Mutating a minibinder against a small peptidoglycan-associated lipoprotein

The chemical problem at this site was one of mixed character. Aromatic and aliphatic side chains lay close beside carboxylates and amides, so a binder had to cover nonpolar surface without leaving the neighbouring polar groups short of partners. The target was the small peptidoglycan-associated lipoprotein from Salipaludibacillus, possibly a single domain of it, and the binder was an 82-residue minibinder. Nothing was measured at the bench: all structures and outcomes described here were computed predictions.

Target sequence: MSRMLLIIFMSSCFYLTSCGSQAIVSNYPFLDTDGEEDTAVTILFSDDHDYSTENNYYDALIDVQQKHPNKLSNVNIVSQTDTELVQFYEIEQFPTLLLVDDLEVMLRIEGEKDVTSIYSKLDSTVKKQQERSS

Starting binder: SEEEEEEEIKEAIIQFLRKMRRILFKKRNRVNEEGGDDEELEKIFKVLQKAKKLIRALLADDDDDDVNFFDVYDEIQEVLFN

Computed backbone of the complex, before any changes:
């Protein structure tokens, strides 16, 4: 009896511990936005060897945060060497900017882009968040 | 040449400001995680805005009276090192 219950219990624990979203928040606490409803998590995946292609992302992020205070988290810069988070969000190129809500990608911008294109996509996504929450 | 030296200095300033901008974003995030108040976070953000303006002015070869390098440099030092 007890050995069969132990085997069933251990098997159940194995299935429960395979949830990747719990593990990712443990290693990256900034993904947990409890208490900041309507605030998207901002993540910029960066190449430490060459971040010259990121300049327009910083410009756009500054402009969006100025227009929409408190709608985006502070920018979380993640290195290409953080393979766990890179693999979790399936990042294929750098830079990549994500807006994330409850681990779900709301916006993905990949590669070198114009400041206007980045700003427009950020602004549109923030406005959609506001409309859904009101 | 004198013109070549001035351009090299300008590029060095732009590169410095771009490196500091990335560091300032990381600092702002760390201050927020440590429970910094809104005034402290806004101070860092204002420095980010000034650095952005200065980079734009240097790239456009435009003289922006609102922003100069020594003022931005001093503000960066204050924010990063108290």
């Amino acid at each position: 009896m007890s050995r069969m219950l132990l085997i069933i219990f251990m098997s159940s624990c194995f299935y429960l511990t395979s949830c990747g979203s719990q593990a990712i928040v443990s290693n990256y606490p900034f993904l947990d936005t409890d208490g900041e409803e309507d605030t998207a998590v901002t993540i910029l995946f960066s190449d430490d060897h060459d971040y010259s292609t990121e300049n327009n992302y910083y410009d756009a992020l500054i402009d969006v945060q100025q227009k929409h205070p408190n709608k985006l988290s502070n920018v979380n810069i993640v290195s290409q060497t953080d393979t766990e988070l890179v693999q979790f969000y399936e990042i294929e190129q750098f830079p990549t900017l994500l807006l994330v809500d409850d681990l779900e990608v709301m916006l993905r911008i990949e590669g070198e882009k114009d400041v206007t294109s980045i700003y427009s996509k950020l602004d549109s996504t923030v406005k959609k968040q506001q409309e859904r929450s009101s | 040449s004198e013109e070549e030296e001035e351009e090299e200095i300008k590029e060095a300033i732009i590169q410095f400001l771009r490196k500091m901008r990335r560091i300032l974003f990381k600092k702002r995030n760390r201050v927020n995680e440590e429970g910094g108040d809104d005034e402290e976070l806004e101070k860092i953000f204002k420095v980010l805005q000034k650095a952005k303006k200065l980079i734009r002015a240097l790239l456009a070869d435009d003289d922006d009276d609102d922003v100069n390098f020594f003022d931005v440099y001093d503000e960066i030092q204050e924010v990063l090192f108290n």

In the starting model, the binder's first helix lay across target helical residues Tyr51, Asn55, Tyr58, Asp59, Ile62 and Gln65. It also reached Ser46, Asn76 and Ile77 in the target's strands, and Asp48, Asn74 and Val75 in its loops. The binder's second helix met the helical stretch from target Asp59 to Gln66. Each trial mutated the incumbent, meaning the best design up to that point, and was judged against it.

Trial 1. What p.Lys52Tyr produced, according to the prediction, was much weaker binding. Lys52, in the binder's second helix, had rested against target Asp59 and Ile62 and formed a salt bridge with Asp63. The variant could not be placed reliably on the target, so its contacts were unknown. A flexible, positive side chain plausibly suited this spot between two carboxylates better than a bulky, neutral ring. The starting design remained the incumbent.

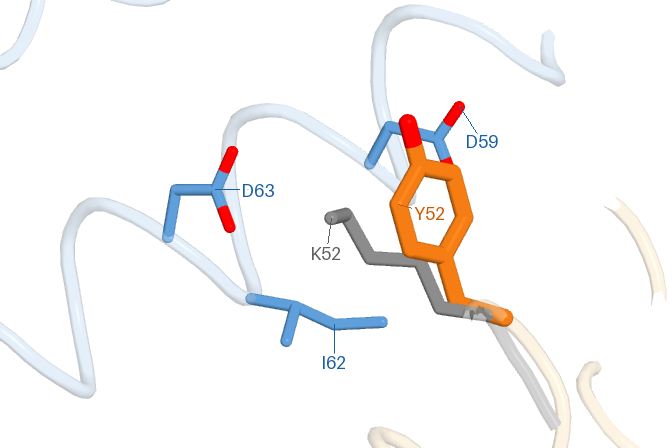
The p.Lys52Tyr variant laid onto the earlier pose near target Asp59, Ile62 and Asp63, with the old side chain gray, the new one orange and target residues blue. In every panel, a dashed line is a polar contact in that particular model; some don't hold up in repeat predictions, and the text doesn't count them.

Trial 2. Predicted affinity after p.Arg28Glu was reduced. Arg28, in the first helix, had hydrogen-bonded to target Gln65 and Asn74. Glutamate still touched Asn74 but made neither bond, the binder shifted, and its Asn29 stopped packing against Asn74. Exchanging a long hydrogen-bond donor for a shorter acceptor probably loosened this end of the helix. The mutation was discarded.

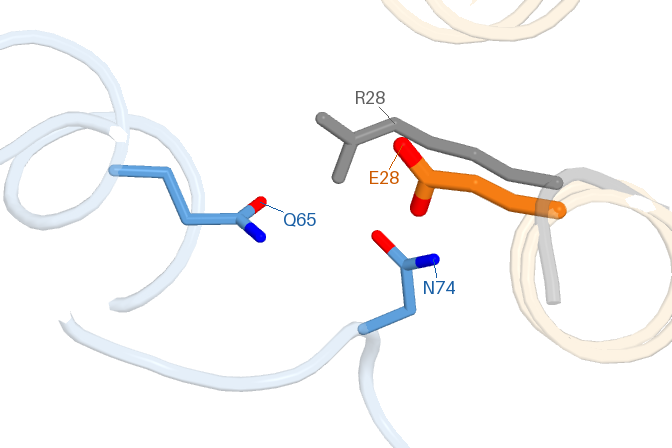
Close-up of p.Arg28Glu with target Gln65 and Asn74.

Trial 3. Together, p.Lys19Glu and p.Arg21His made the modelled binding far weaker. In the first helix, Lys19 had only grazed target Tyr51, whereas Arg21 had hydrogen-bonded to Asn55, leaned on Tyr58 and paired with Asp59. No dependable arrangement emerged for the variant. Removing two positive charges and adding a negative one may have been unfavourable against this acidic surface, but the two effects could not be separated. Neither mutation was kept.

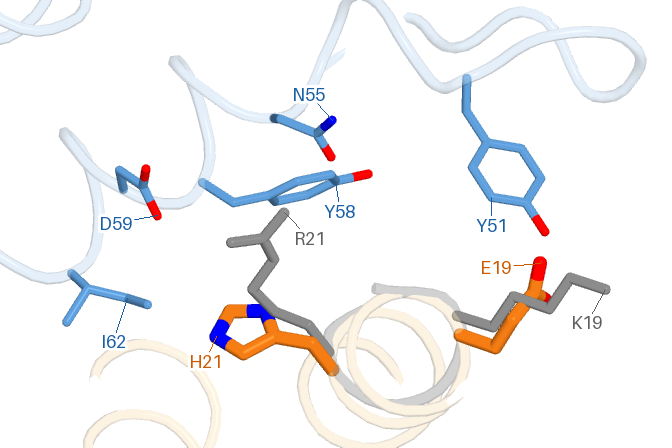
The variant with p.Lys19Glu and p.Arg21His laid onto the earlier pose, with target Tyr51, Asn55, Tyr58 and Asp59.

Trial 4. Once p.Lys19Leu and p.Phe25Tyr were introduced, the computed interaction weakened sharply. Binder Lys19 had been peripheral, but Phe25, in the same helix, had sat against target Tyr58, Ile62 and Val75. The variant's position was too uncertain to interpret. A hydroxyl pushed into that nonpolar patch could have been costly, although the leucine might also have contributed. The pair was dropped.

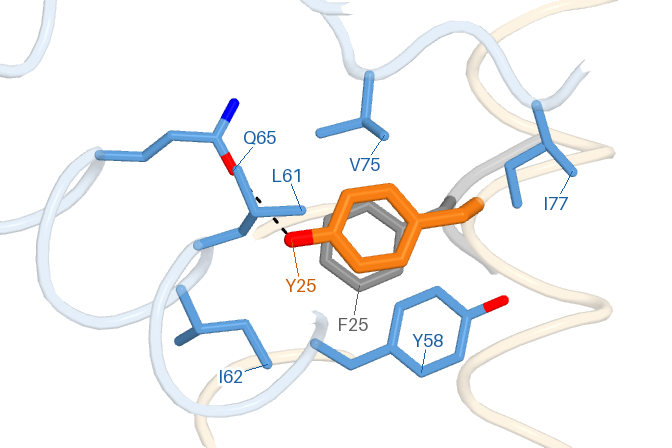
Close-up of p.Phe25Tyr with target Tyr58, Leu61, Ile62 and Val75.

Trial 5. The likely effect of p.Asn32His, in the prediction, was much stronger binding. Asn32, further along the first helix, had brushed target Asn74, and histidine made similarly faint contact with Asn74 and Glu36. Two salt bridges appeared elsewhere, from binder Arg22 to target Glu54 and from binder Arg56 to target Asp63. The histidine's own contacts did not explain so large a gain, which may have reflected better seating of the whole binder. This variant became the incumbent.

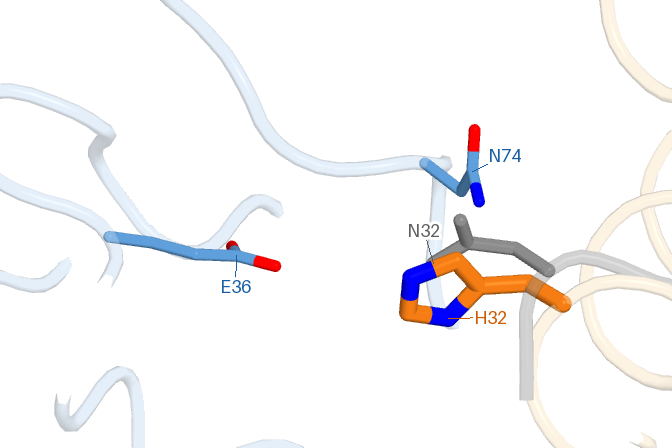
Close-up of p.Asn32His with target Glu36 and Asn74.

Trial 6. The variant combining p.Phe25Tyr and p.Arg28Glu was expected to bind far less tightly than the incumbent. It altered both the binder's ring against target Tyr58, Ile62 and Val75 and its donor to Gln65 and Asn74, and no trustworthy complex resulted. The glutamate had already been unfavourable by itself in the starting design, so the tyrosine's share was uncertain. Both mutations were set aside.

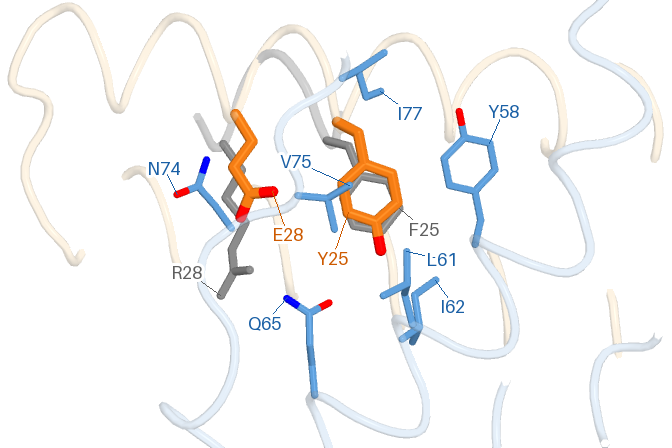
Close-up of p.Phe25Tyr and p.Arg28Glu with target Tyr58, Ile62, Gln65, Asn74 and Val75.

Trial 7. What p.Phe45Tyr produced was a steep fall in predicted affinity. Phe45, in the second helix, had covered target Ile62, Gln65 and Gln66. Tyrosine stayed against Ile62 and Gln65 and formed hydrogen bonds with Ile62 and Gln66, involving the target's backbone, while binder Asn29 gained contact with target Asn76. These contacts offered no clear reason for the fall. One possibility was that the new bonds failed to repay the cost of stripping water from the hydroxyl. Phenylalanine was retained.

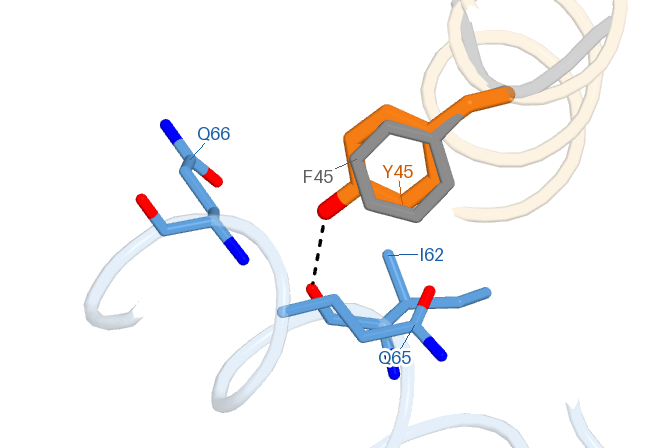
Close-up of p.Phe45Tyr with target Ile62, Gln65 and Gln66.

Trial 8. Computed affinity after p.Arg22Lys was lower. From the first helix, Arg22 had hydrogen-bonded to target Ser46, formed salt bridges with Asp48 and Glu54, and lain against Tyr51, Tyr58 and Ile77. Lysine preserved everything except the Asp48 bridge, and the distant pairing of binder Arg56 with target Asp63 also vanished. Arginine's broad guanidinium group could apparently serve both carboxylates at once where a single ammonium group did not. The arginine stayed.

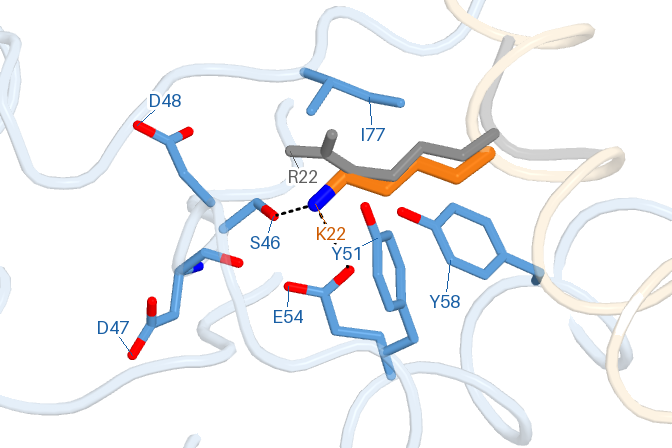
Close-up of p.Arg22Lys with target Ser46, Asp48, Tyr51, Glu54, Tyr58 and Ile77.

Trial 9. In the model, p.Lys52Ile made binding much weaker. As with tyrosine at this position, the variant found no convincing placement. Isoleucine might have suited target Ile62, but it could not replace the lysine's salt bridge to Asp63 or complement Asp59. Two differently shaped neutral replacements had now fared badly, suggesting that charge and reach mattered here. The incumbent was unchanged.

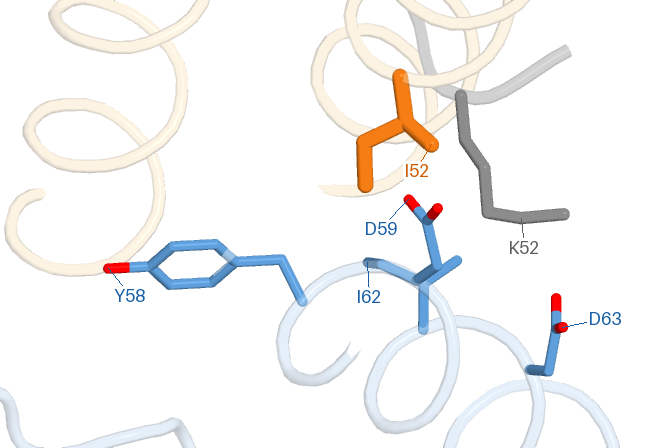
Close-up of p.Lys52Ile with target Asp59, Ile62 and Asp63.

Trial 10. Once p.Phe25Tyr and p.Lys26Arg were introduced, the predicted interaction weakened greatly. Binder Tyr25 kept the contacts with target Tyr58 and Val75 but lost Ile62, and it hydrogen-bonded to Gln65, which binder Arg28 ceased to do. Lys26 had rested on target Ile77, whereas arginine only skimmed Ile77 and Asp48. The hydroxyl seemed to have displaced an existing polar partner at some cost in packing. All three variants containing Tyr25 had fared very poorly, which cast suspicion on it without isolating it. The pair was rejected.

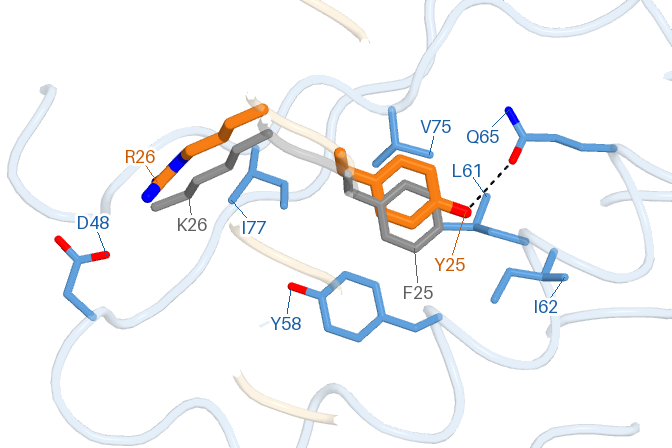
Close-up of p.Phe25Tyr and p.Lys26Arg with target Asp48, Tyr58, Ile62, Gln65, Val75 and Ile77.

Trial 11. The expected effect of p.Asn29Ala was stronger binding. In the incumbent, this first-helix asparagine had hydrogen-bonded to the backbone of target Val75, while alanine made only glancing contact with Asn74, Val75 and Asn76. Binder His32 now settled against target Asn74, although the bridge from binder Arg56 to target Asp63 was lost. A small, helix-favouring residue may have let the helix fit the target's loop better, outweighing the missing bonds. The mutation joined p.Asn32His in the new incumbent.

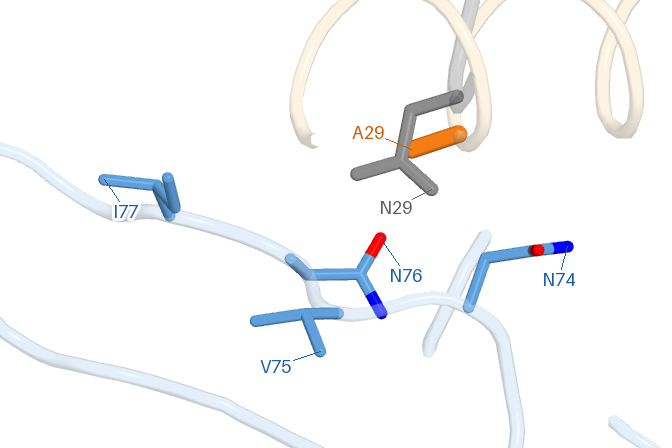
Close-up of p.Asn29Ala with target Asn74, Val75 and Asn76.

Trial 12. Taken alone, p.Arg28Tyr was predicted to leave the binder far less tightly bound than the incumbent. Arg28 had touched and hydrogen-bonded to target Asn74, but tyrosine lay against Ile62 instead. Binder Lys19 gained contact with target Tyr51, and binder Phe25 with target Leu61 and Ile77. Meanwhile, binder His32 left target Asn74 and binder Lys52 left target Ile62. The extra nonpolar contact apparently did not compensate for releasing the Asn74 loop. The mutation was not adopted.

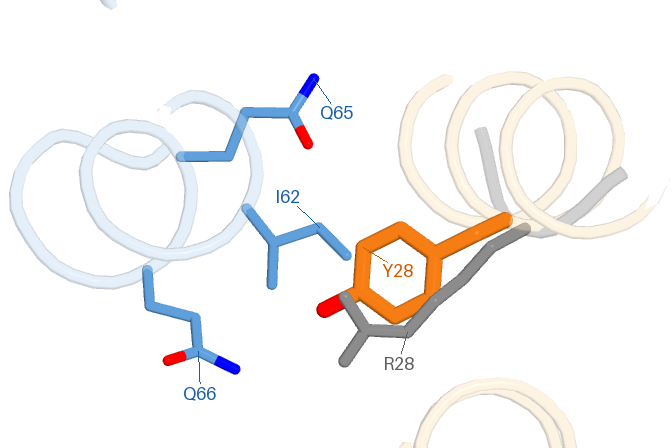
Close-up of p.Arg28Tyr, with the old binder laid onto the new pose, near target Ile62, Gln65 and Gln66.

Trial 13. What p.Arg18His produced in the model was weaker binding. Arg18, in the first helix, had lain against target Asn55, and histidine kept that contact while adding a hydrogen bond. However, binder Arg21 lost both its own bond to Asn55 and its contact with target Tyr58. The histidine may simply have taken over a neighbour's partner, while giving up a positive charge near an acidic surface. Arg18 was kept.

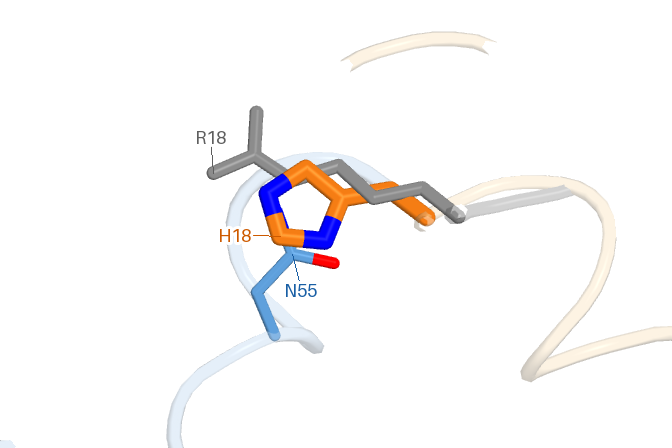
Close-up of p.Arg18His with target Asn55.

Trial 14. Predicted affinity after p.Arg22Val and p.Lys26Gln was reduced. Binder Val22 still touched target Tyr51 and Tyr58, but the arginine's hydrogen bond to Ser46, salt bridge to Asp48 and contact with Ile77 were gone. Binder Gln26 lay against target Ile77 as lysine had. The contacts and the earlier lysine variant pointed to position 22 as the likelier cause, though this pair could not establish it. Neither mutation went forward.

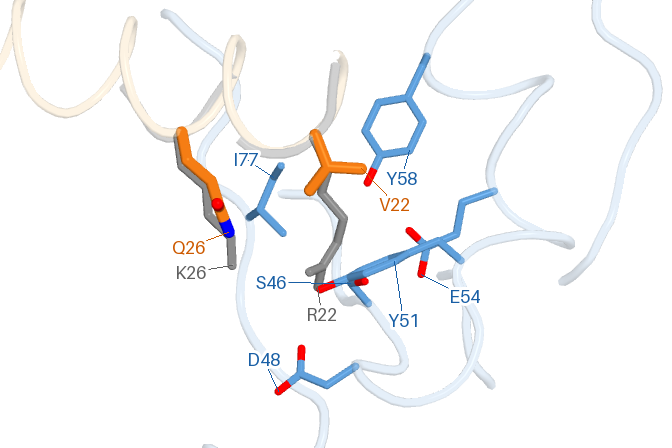
Close-up of p.Arg22Val and p.Lys26Gln with target Ser46, Asp48, Tyr51, Tyr58 and Ile77.

Trial 15. Jointly, p.Arg21Gln and p.Arg28Lys made the computed binding stronger. Binder Gln21 remained against target Tyr58 without the arginine's hydrogen bond to Asn55. Binder Lys28 packed less against target Asn74 but preserved the hydrogen bond that glutamate and tyrosine had both lost. Elsewhere, binder Arg18 formed a salt bridge with target Asp59, and binder Leu48 came against target Ile62. The smaller side chains may have made room for these contacts, but neither mutation could be credited separately. Both were carried into the new incumbent.

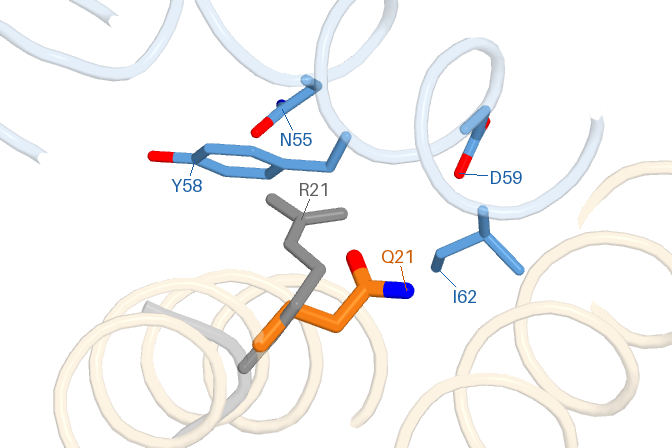
Close-up of p.Arg21Gln with target Asn55, Tyr58, Asp59 and Ile62.

Trial 16. Once p.Lys19Tyr was introduced, the modelled interaction persisted essentially unaltered. The binder's lysine had scarcely reached target Tyr51, and the new ring packed against it. Such a contact at the rim may have buried too little surface to matter. The result also suggested that a positive charge was dispensable at position 19 in this design. The incumbent stood.

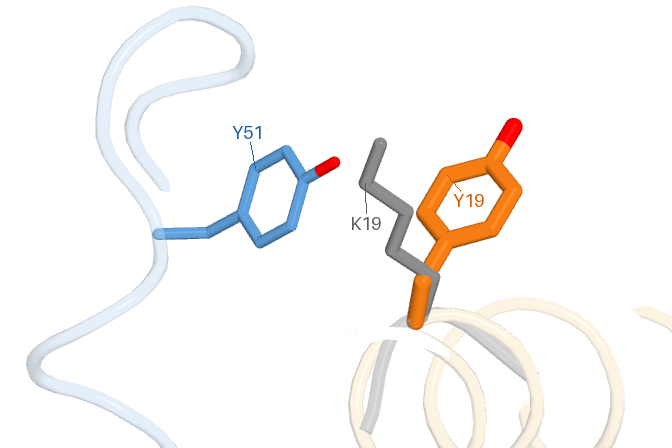
Close-up of p.Lys19Tyr with target Tyr51.

Trial 17. The likely effect of p.Gln49Ala was that predicted binding became neither stronger nor weaker. Gln49, in the second helix, had hydrogen-bonded to target Gln66, whereas alanine came only faintly into contact with Ile62 and Gln66. A bond between two flexible amides may have been worth little when water could satisfy both. The glutamine remained.

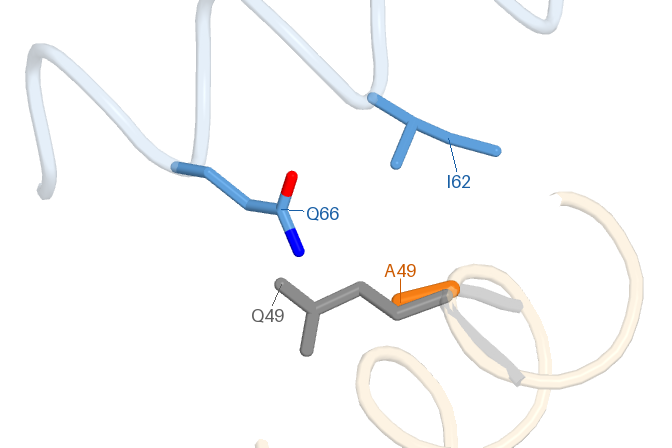
Close-up of p.Gln49Ala with target Ile62 and Gln66.

Trial 18. The variant carrying p.Lys26Ile and p.Glu75Ser was expected to bind about as tightly as the incumbent. Binder Ile26 rested on target Ile77 as lysine had, suggesting that the lysine's hydrocarbon stem had supplied that contact. Position 75, in the binder's third helix, had no consistent contact with the target as either glutamate or serine. The pair was not taken up.

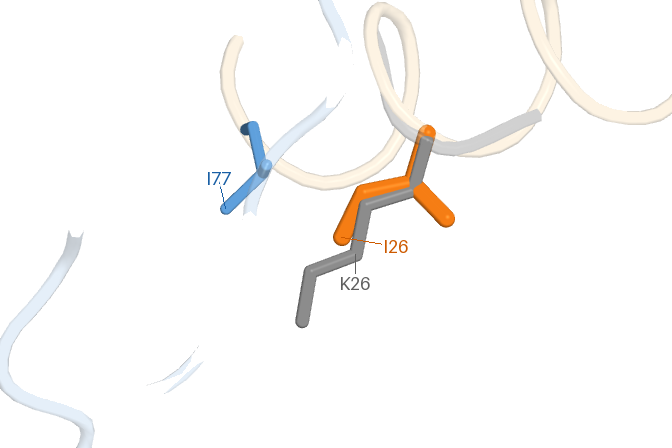
Close-up of p.Lys26Ile with target Ile77.

The best design overall was the incumbent from trial 15, carrying p.Arg21Gln, p.Arg28Lys, p.Asn29Ala and p.Asn32His. Its interface was modelled with confidence, and it was predicted to bind far better than the starting design.

Final binder: SEEEEEEEIKEAIIQFLRKMQRILFKKKARVHEEGGDDEELEKIFKVLQKAKKLIRALLADDDDDDVNFFDVYDEIQEVLFN

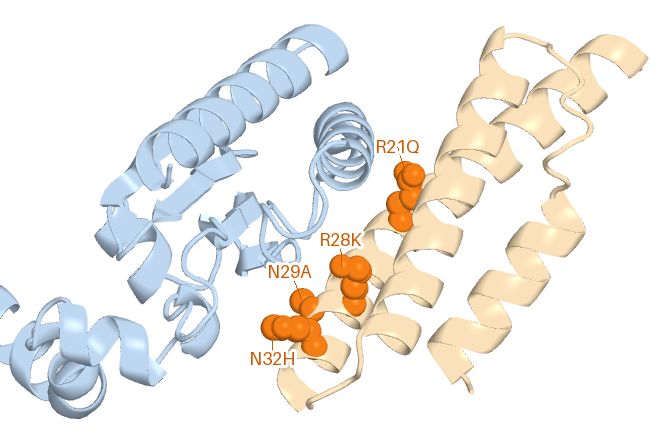
The whole final complex, with the target pale blue, the binder pale orange and the side chains that differ from the start shown as orange spheres.

The predictions favoured a nonpolar centre flanked by well-placed positive charges. Binder Phe25 covered target Tyr58, Ile62 and Val75, while binder Phe45 and Leu48 closed around target Ile62. On the polar side, the preferred binder residues were arginine at 22 for target Ser46, Asp48 and Glu54, lysine at 52 for target Asp63, and arginine at 18 beside target Asn55 and Asp59. Near target Asn74, the models favoured a long, positive donor at binder position 28, a small alanine at 29 and histidine at 32. Glutamine at 21 served against target Tyr58, though it was tested only alongside Lys28. Binder positions 19, 26 and 49 appeared more forgiving.

The predictions argued against tyrosine or isoleucine at binder position 52, glutamate or tyrosine at 28, histidine at 18 and shorter side chains at 22. They also disfavoured adding a hydroxyl to Phe45 and, less certainly, to Phe25. A new hydrogen bond was no guarantee of a predicted gain, and the favoured designs were those that kept the phenylalanine contacts, the salt bridges from Arg22 and Lys52 to the target, and the hold on target Asn74.